# Side-chain replacements in a nanobody against Mediator subunit 21

The target is Mediator of RNA polymerase II transcription subunit 21, from Kalmanozyma brasiliensis.

Target sequence: MQITTQGLIECGHRLRAIQTELAHSNAPQLAPLVDAIQNRENTVLRKVVERDQLRKTTLKPEDGQVERDEDEARERIKALDEEVKLVRTEIAELMQEVYAESVELQLAEG

Starting nanobody, numbered sequentially along the chain: EVQLVESGGGLVQAGGSLRLSCVASGIIVSRHTLAWYRQPPGNERDWVATIVKRRGYYADSVKGRFTVSRDNAKNTLYLQMNSLEPEDTATYYCWDAKSQIWGQGTLVTVSS

Backbone model:
């Protein structure tokens, strides 16, 4: 399998963004949840892009200058990974609330 | 009838704090998803924070500075705003998702 971490994250983010926009358009009662999810997905994207740029730019082998910069970059990458995990946990919790509210809306409609 | 009434806005210096209130009638605040939005002068309304059950969720621009909460005995939603910046200047609105009712808004002006 040759799917990159960036490719998997981008595919997941785009799918969630499409689902979020559809829910917002069809059920305005979900808007505060959808707005929160959209914001969190944008945050994940920004952090993943920063992490992947650090991996490409700082951790490439180059002569003579990079050991402390690599240590700082590895610490930042680790922090970004933890931040992304936390934000994804928040997205999952918000999605559970969206699903719960969607079921209630369907039952009210019959 | 559902009504939401915001208060607590005013003029404050950068770095200062304000607490906004949204007093609700016609709904039970603890049973609803509620949110704060703000509209900067001449701009569109932006999402600020959502409270779901006991958890608050925040726009990145306010995270760490703003806290959303509710007081069930007073049927009131709060927004505690700390470390205010001029970019926080806006009319702030509370919103109830289930009833789709906005409050009338309260103006916050942050001077530099």

All structures here are computed, and every statement about binding is a prediction from a modeled interface, not a measurement.

## Candidate 1

R54S and Y57F, both in the binder's CDR2, are predicted to stabilize the complex. Neither arginine nor serine at 54 holds a steady target contact. F57 gives up the tyrosine's hydrogen bond to target E93 but still lies against E90 and L94, and binder D60 gains a backbone hydrogen bond to target N39. The contacts do not reveal which replacement helps. This candidate becomes the template, the best design so far and the basis for further replacements.

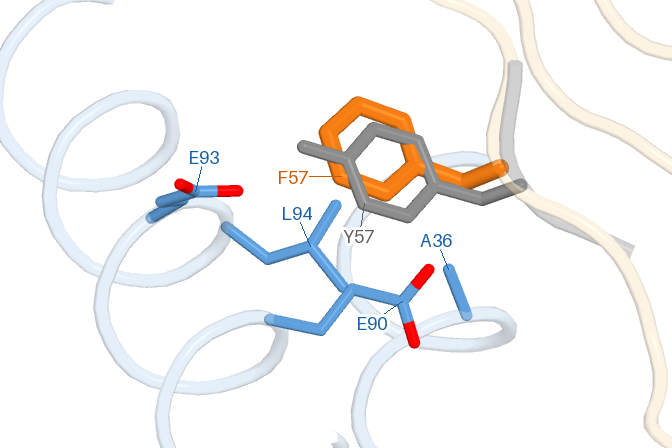
Y57F beside target A36, E90, E93 and L94, with the old side chain gray, the new one orange and target residues blue. Throughout, dashed lines are the polar contacts of just the one model drawn; the text counts only contacts that most of the models share.

## Candidate 2

With A97N in CDR3, predicted affinity rises. Alanine simply rests against target Q29 and P32. Asparagine keeps those contacts and adds hydrogen bonds to the Q29 backbone and to E101. Its short amide appears well placed to link these two parts of the target. N97 joins the template.

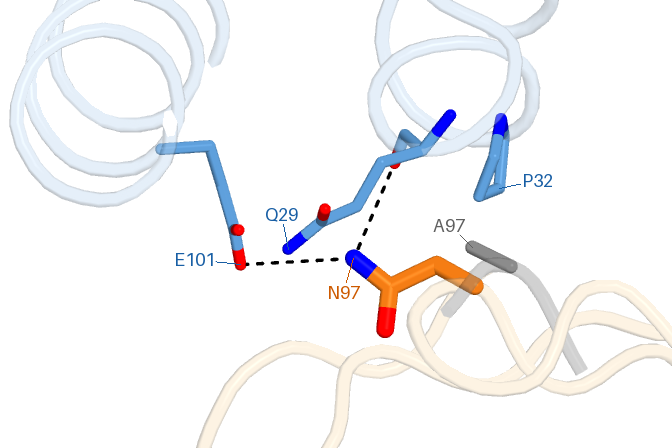
A97N with target Q29, P32 and E101.

## Candidate 3

Combining R55K in CDR2 with W95V and K98T in CDR3 gives a much poorer predicted binder. K55 preserves the salt bridge to target E93. However, valine only grazes target P32, which the tryptophan covered, and threonine cannot replace the lysine's salt bridge to E104. Binder N97 also loses its hydrogen bond to the Q29 backbone. A loosened CDR3 is a plausible cause, and the template stays.

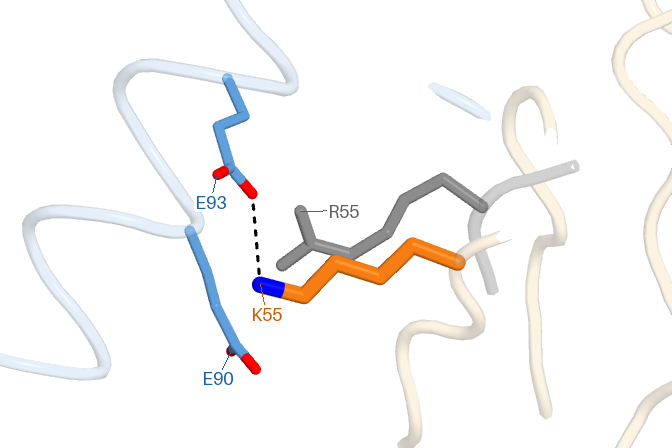
R55K with target E90 and E93.

## Candidate 4

The CDR2 set T50D, V52L and Y58R is computed to be strongly unfavorable. The model finds no reliable docking arrangement, so only the old contacts can guide us. Binder T50 touches target P32 and hydrogen-bonds to its backbone, V52 meets E97, and Y58 makes a backbone hydrogen bond to R40. Aspartate at 50 may bury a charge, while arginine at 58 may repel target R40.

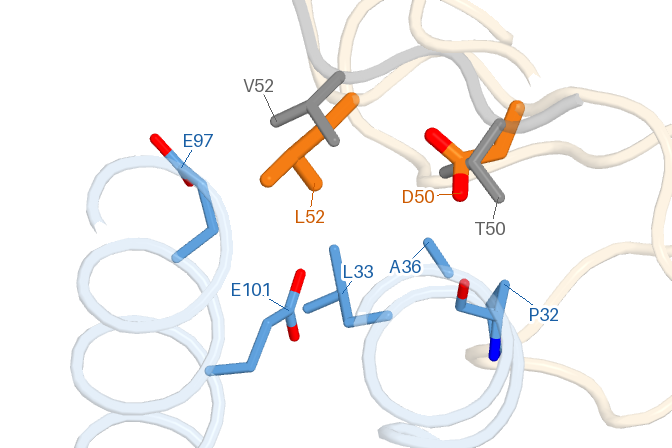
V52L and T50D overlaid on the template's pose, with target P32, L33, A36, E97 and E101.

## Candidate 5

Computed binding goes down sharply with T33K in CDR1 and Y58F in CDR2. No dependable complex emerges. In the template, binder T33 nestles against target P32 and L33 and hydrogen-bonds to E101, in a space that may be too tight for lysine. Phenylalanine could in principle keep the backbone bond from 58 to target R40, making T33K the likelier culprit.

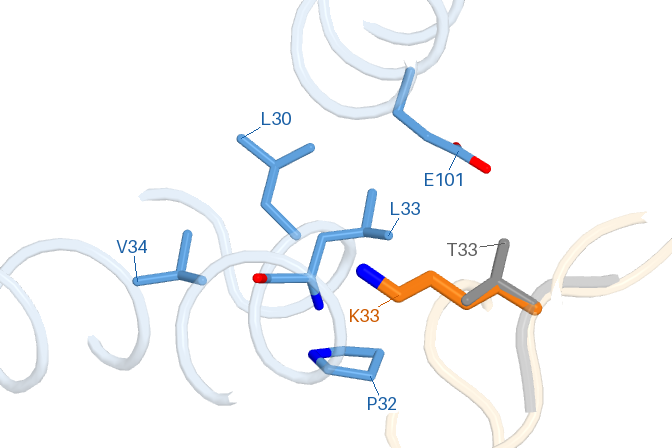
T33K overlaid on the template's pose, with target L30, P32, L33, V34 and E101.

## Candidate 6

K53F in CDR2, together with N97G in CDR3, is predicted to destabilize the complex. Phenylalanine exchanges a salt bridge to target E97 for a glancing contact. Glycine has no side chain to hydrogen-bond with target Q29 or E101, and only skims P28, Q29 and P32. Either loss of polar pairing could account for the result.

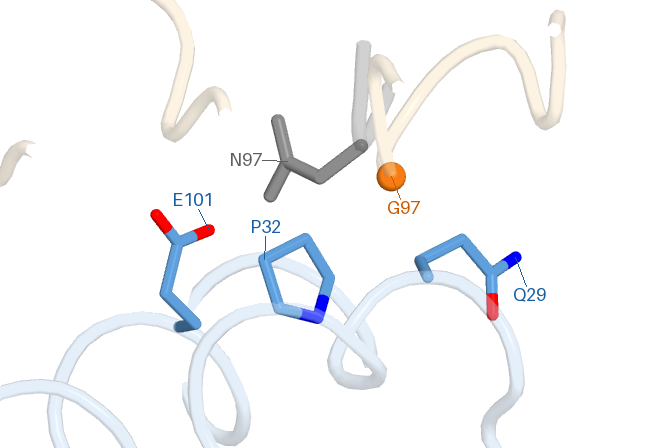
N97G with target Q29, P32 and E101.

## Candidate 7

This candidate carries A35V in CDR1 and K98H and Q100L in CDR3, and predicted affinity falls steeply. Its placement on the target is uncertain. Histidine, usually neutral, is a weak substitute for the lysine that pairs with target E104. Valine adds bulk where alanine just reaches P32, and leucine removes the amide beside P28. Their separate effects are unknown.

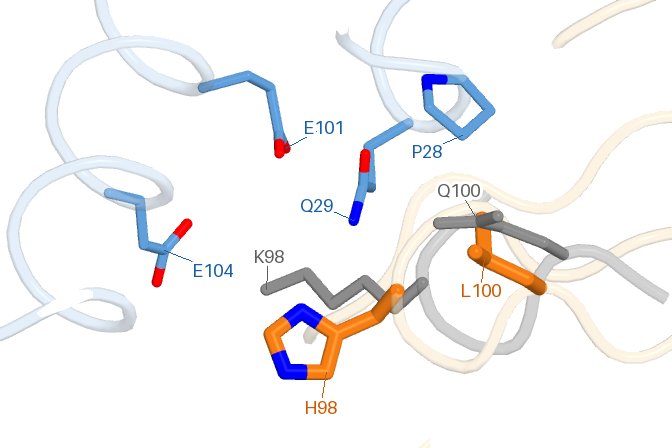
Q100L and K98H with target P28, Q29, E101 and E104.

## Candidate 8

R55N and F57L in CDR2 make a far poorer predicted binder. The model cannot settle on a binding mode. Asparagine lacks the charge for the arginine's salt bridge to target E93, and leucine lacks the flat ring that spans E90, E93 and L94. Both replacements alter the same patch, so neither can be singled out.

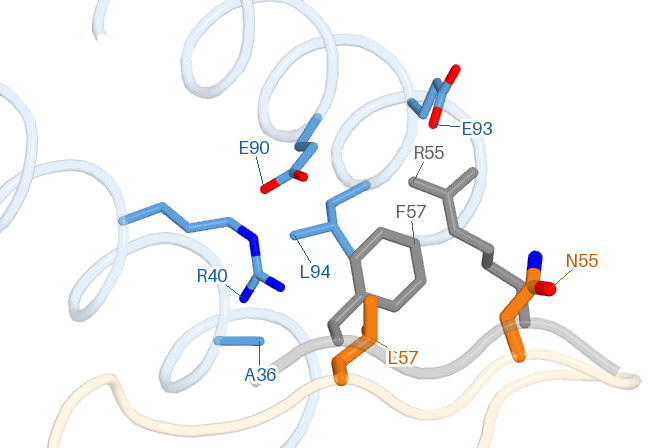
F57L and R55N with target A36, R40, E90, E93 and L94.

## Candidate 9

S54R and F57Y restore the starting CDR2 while N97L changes CDR3, and computed binding goes down. R54 again has no lasting partner, and Y57 contacts target A36 and R40 in place of E93. L97 lies against target Q29, L30, L33 and E101 but cannot make the asparagine's hydrogen bonds. Nonpolar contact may be a poor trade here, although undoing candidate 1 could also contribute.

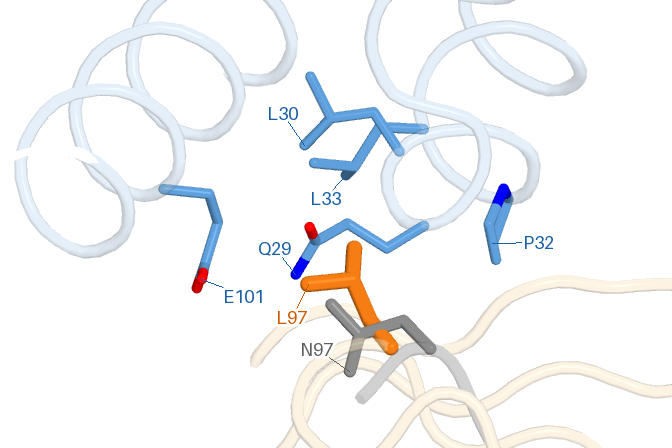
N97L with target Q29, L30, P32, L33 and E101.

## Candidate 10

V52I and R55D in CDR2, with K98R in CDR3, are predicted to destabilize the complex severely. No credible bound structure is found. Isoleucine enlarges the side chain facing target E97, and arginine retains the positive charge that pairs with E104. The most drastic change is R55D, which puts a negative charge near target E90 and E93. Repulsion is a reasonable but unproven explanation.

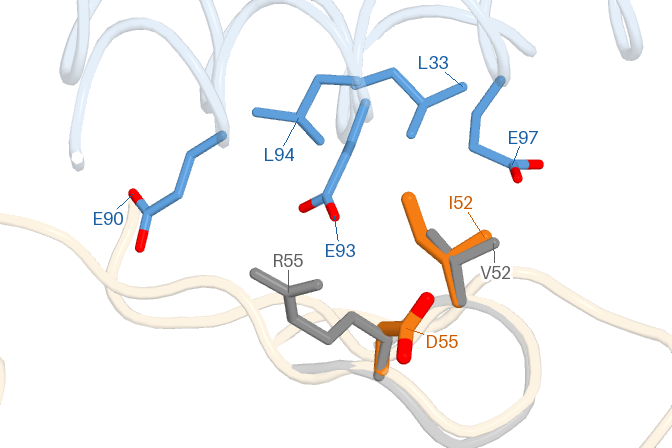
V52I and R55D overlaid on the template's pose, with target L33, E90, E93, L94 and E97.

## Candidate 11

Pairing F57Y in CDR2 with N97Q in CDR3 is computed to be highly unfavorable. Y57 keeps target E90 and L94 but trades E93 for A36, and binder K63 loses a salt bridge to E90. Q97 still hydrogen-bonds to target E101, yet loses the bond to the Q29 backbone and the contact with P32. The extra methylene may carry the amide past its best position.

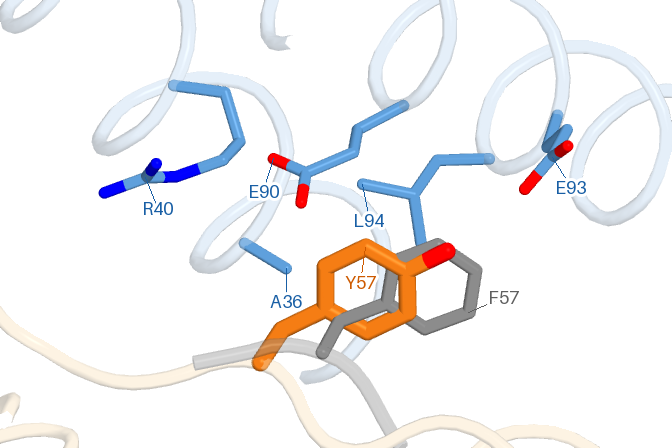
F57Y with target A36, R40, E90, E93 and L94.

## Candidate 12

Predicted affinity falls with T33N alone. The new CDR1 residue keeps the hydrogen bond to target E101 but no longer sits against P32 and L33. Because this replacement is isolated, it suggests that the threonine's nonpolar contact matters and that the hydrogen bond is not enough.

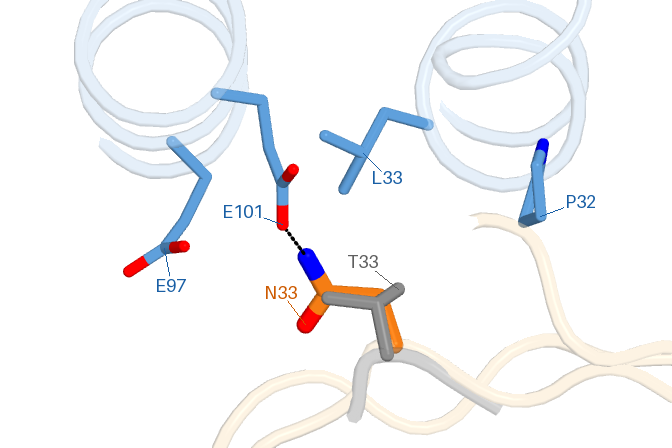
T33N with target P32, L33, E97 and E101.

## Candidate 13

Y58L in CDR2 and K98N in CDR3 yield a poorer predicted binder. L58 retains the hydrogen bond to target R40, which uses the binder's backbone. N98 loses the salt bridge to target E104 and finds no stable partner, while binder Q100 slips off P28. The missing charge at 98 is the more evident explanation.

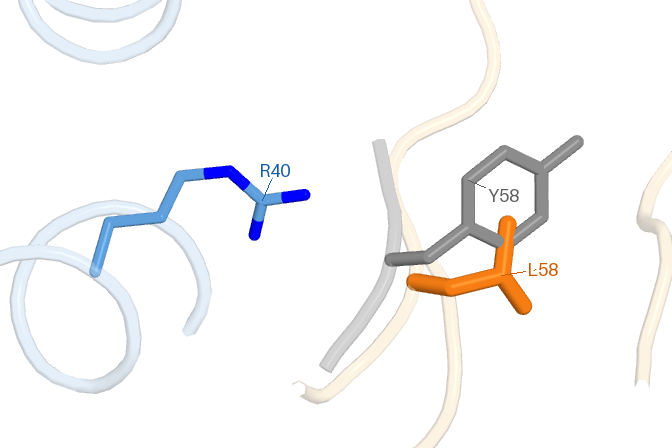
Y58L with target R40.

## Candidate 14

With A35D in CDR1, F57L in CDR2 and W95L in CDR3, computed binding drops a long way. The modeled arrangement is too uncertain to read. Aspartate brings a charge near the nonpolar ring of target P32. The leucines replace aromatic rings that meet target E90, E93 and L94 (from 57) and P32 (from 95). Any of these changes could be responsible.

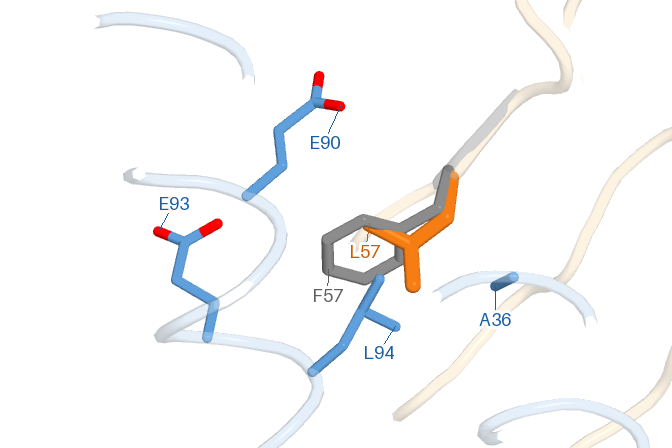
F57L overlaid on the template's pose, with target A36, E90, E93 and L94.

## Candidate 15

V52S in CDR2 leaves predicted affinity essentially unchanged. Serine stays against target E97 and adds a hydrogen bond to it. Binder S54 also bonds to E97, and K53 gains a salt bridge to E104. Polar groups must shed water to pair up, which may explain why these additions bring no net benefit. The template keeps V52.

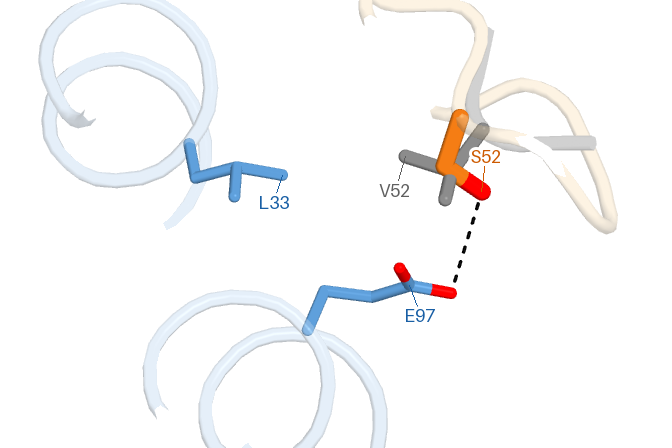
V52S with target L33 and E97.

## Candidate 16

V29I and T33I in CDR1, with W95L in CDR3, give a better predicted binder. Position 29 makes no consistent target contact before or after. I33 gives up the hydrogen bond to target E101 and the contact with P32, but fits against L33 and E101. L95 covers target P32 as tryptophan did. Binder R55 gains a salt bridge to target E90, and Q100 a hydrogen bond to the P28 backbone.

A better nonpolar fit is plausible, though no single replacement can take the credit. Since L95 is tolerated here, suspicion in candidate 14 shifts toward A35D or F57L. All three replacements enter the template.

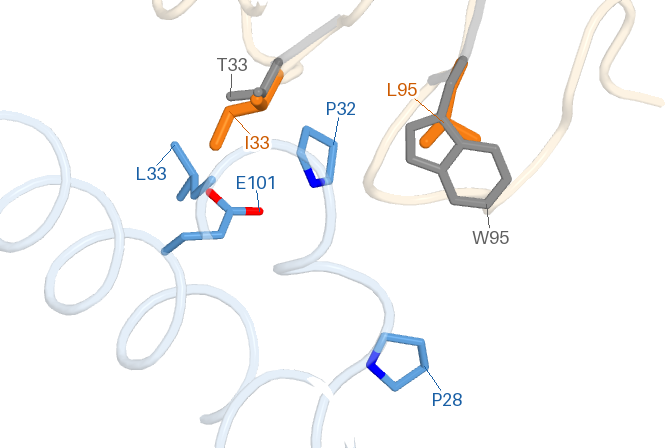
T33I and W95L with target P28, P32, L33 and E101.

## Candidate 17

I33P in CDR1, with T50D and R55K in CDR2, is computed to be very unfavorable. The nanobody has no well-defined position on the target. Proline may distort the backbone that holds residue 33 against target L33 and E101. As in candidate 4, aspartate replaces the hydroxyl suited to the P32 backbone. Lysine at least preserves the charge facing E90 and E93.

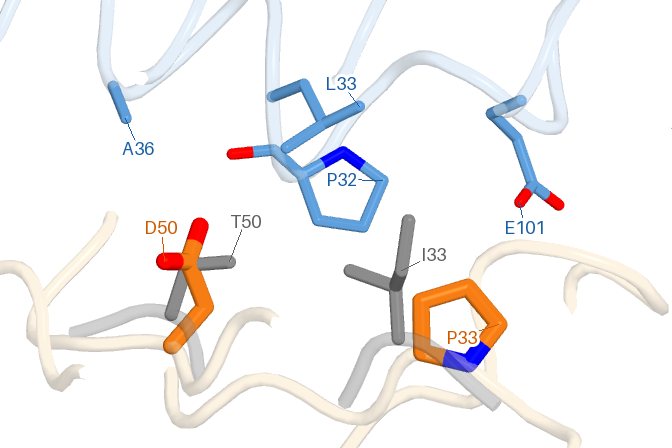
T50D and I33P overlaid on the template's pose, with target P32, L33, A36 and E101.

## Candidate 18

Computed binding holds about level with F57Y alone. The CDR2 ring still spans target E90, E93 and L94, and the hydroxyl adds a hydrogen bond to E93 without evident benefit. This points toward R54S in candidate 1 and N97Q in candidate 11 as the influential replacements, although the backgrounds differ. F57 stays.

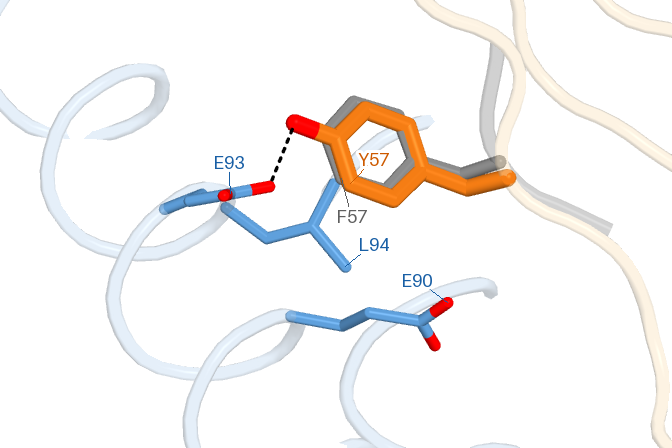
F57Y with target E90, E93 and L94.

## Candidate 19

R55H in CDR2 makes neither a better nor a poorer predicted binder. Histidine loses the salt bridges to target E90 and E93 and forms no persistent contact. Those bridges therefore seem dispensable in this template, perhaps because water competes for them. The result also makes F57L more suspect in candidate 8. R55 is retained.

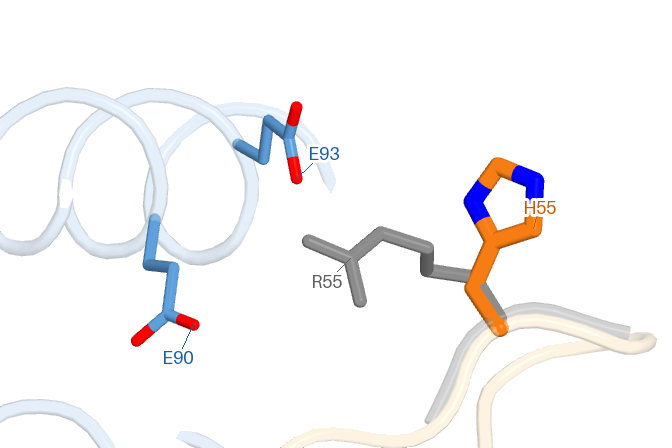
R55H with target E90 and E93.

## The resulting design

Candidate 16 is the best overall, carrying V29I, T33I, R54S, Y57F, W95L and A97N. It is a far better predicted binder than the starting nanobody, with a moderately confident modeled interface.

Final sequence: EVQLVESGGGLVQAGGSLRLSCVASGIIISRHILAWYRQPPGNERDWVATIVKSRGFYADSVKGRFTVSRDNAKNTLYLQMNSLEPEDTATYYCLDNKSQIWGQGTLVTVSS

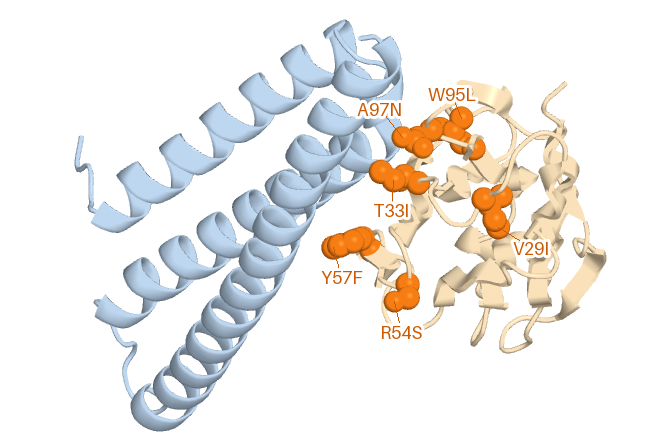
The whole final complex, with the target pale blue, the binder pale orange and side chains that differ from the start as orange spheres.

## What the predictions favor

The target offers a helical surface with a nonpolar patch at P32 and L33 and a run of glutamates from E90 to E104. Around that patch, the predictions favor uncharged binder residues: isoleucine at 33, alanine at 35, threonine at 50, and leucine or tryptophan at 95. The clearest single gain is asparagine at binder 97, which links the target's Q29 backbone to E101.

Along the glutamates, the predictions favor lysine at binder 98, facing E104, and an aromatic ring at 57, over E90, E93 and L94. Binder 52 accepts valine or serine, and 55 accepts arginine or histidine. Framework residues Y37, W47 and D60 meet the target between D35 and R46 throughout the path from start to final design, but are never varied.

The clearest thing to avoid is asparagine at binder 33. Evidence from combined replacements also argues against lysine or proline at 33, aspartate at 35, 50 or 55, leucine at 57, loss of charge at 98, and glycine, leucine or glutamine at 97. Extra hydrogen bonds alone do not reliably raise predicted affinity.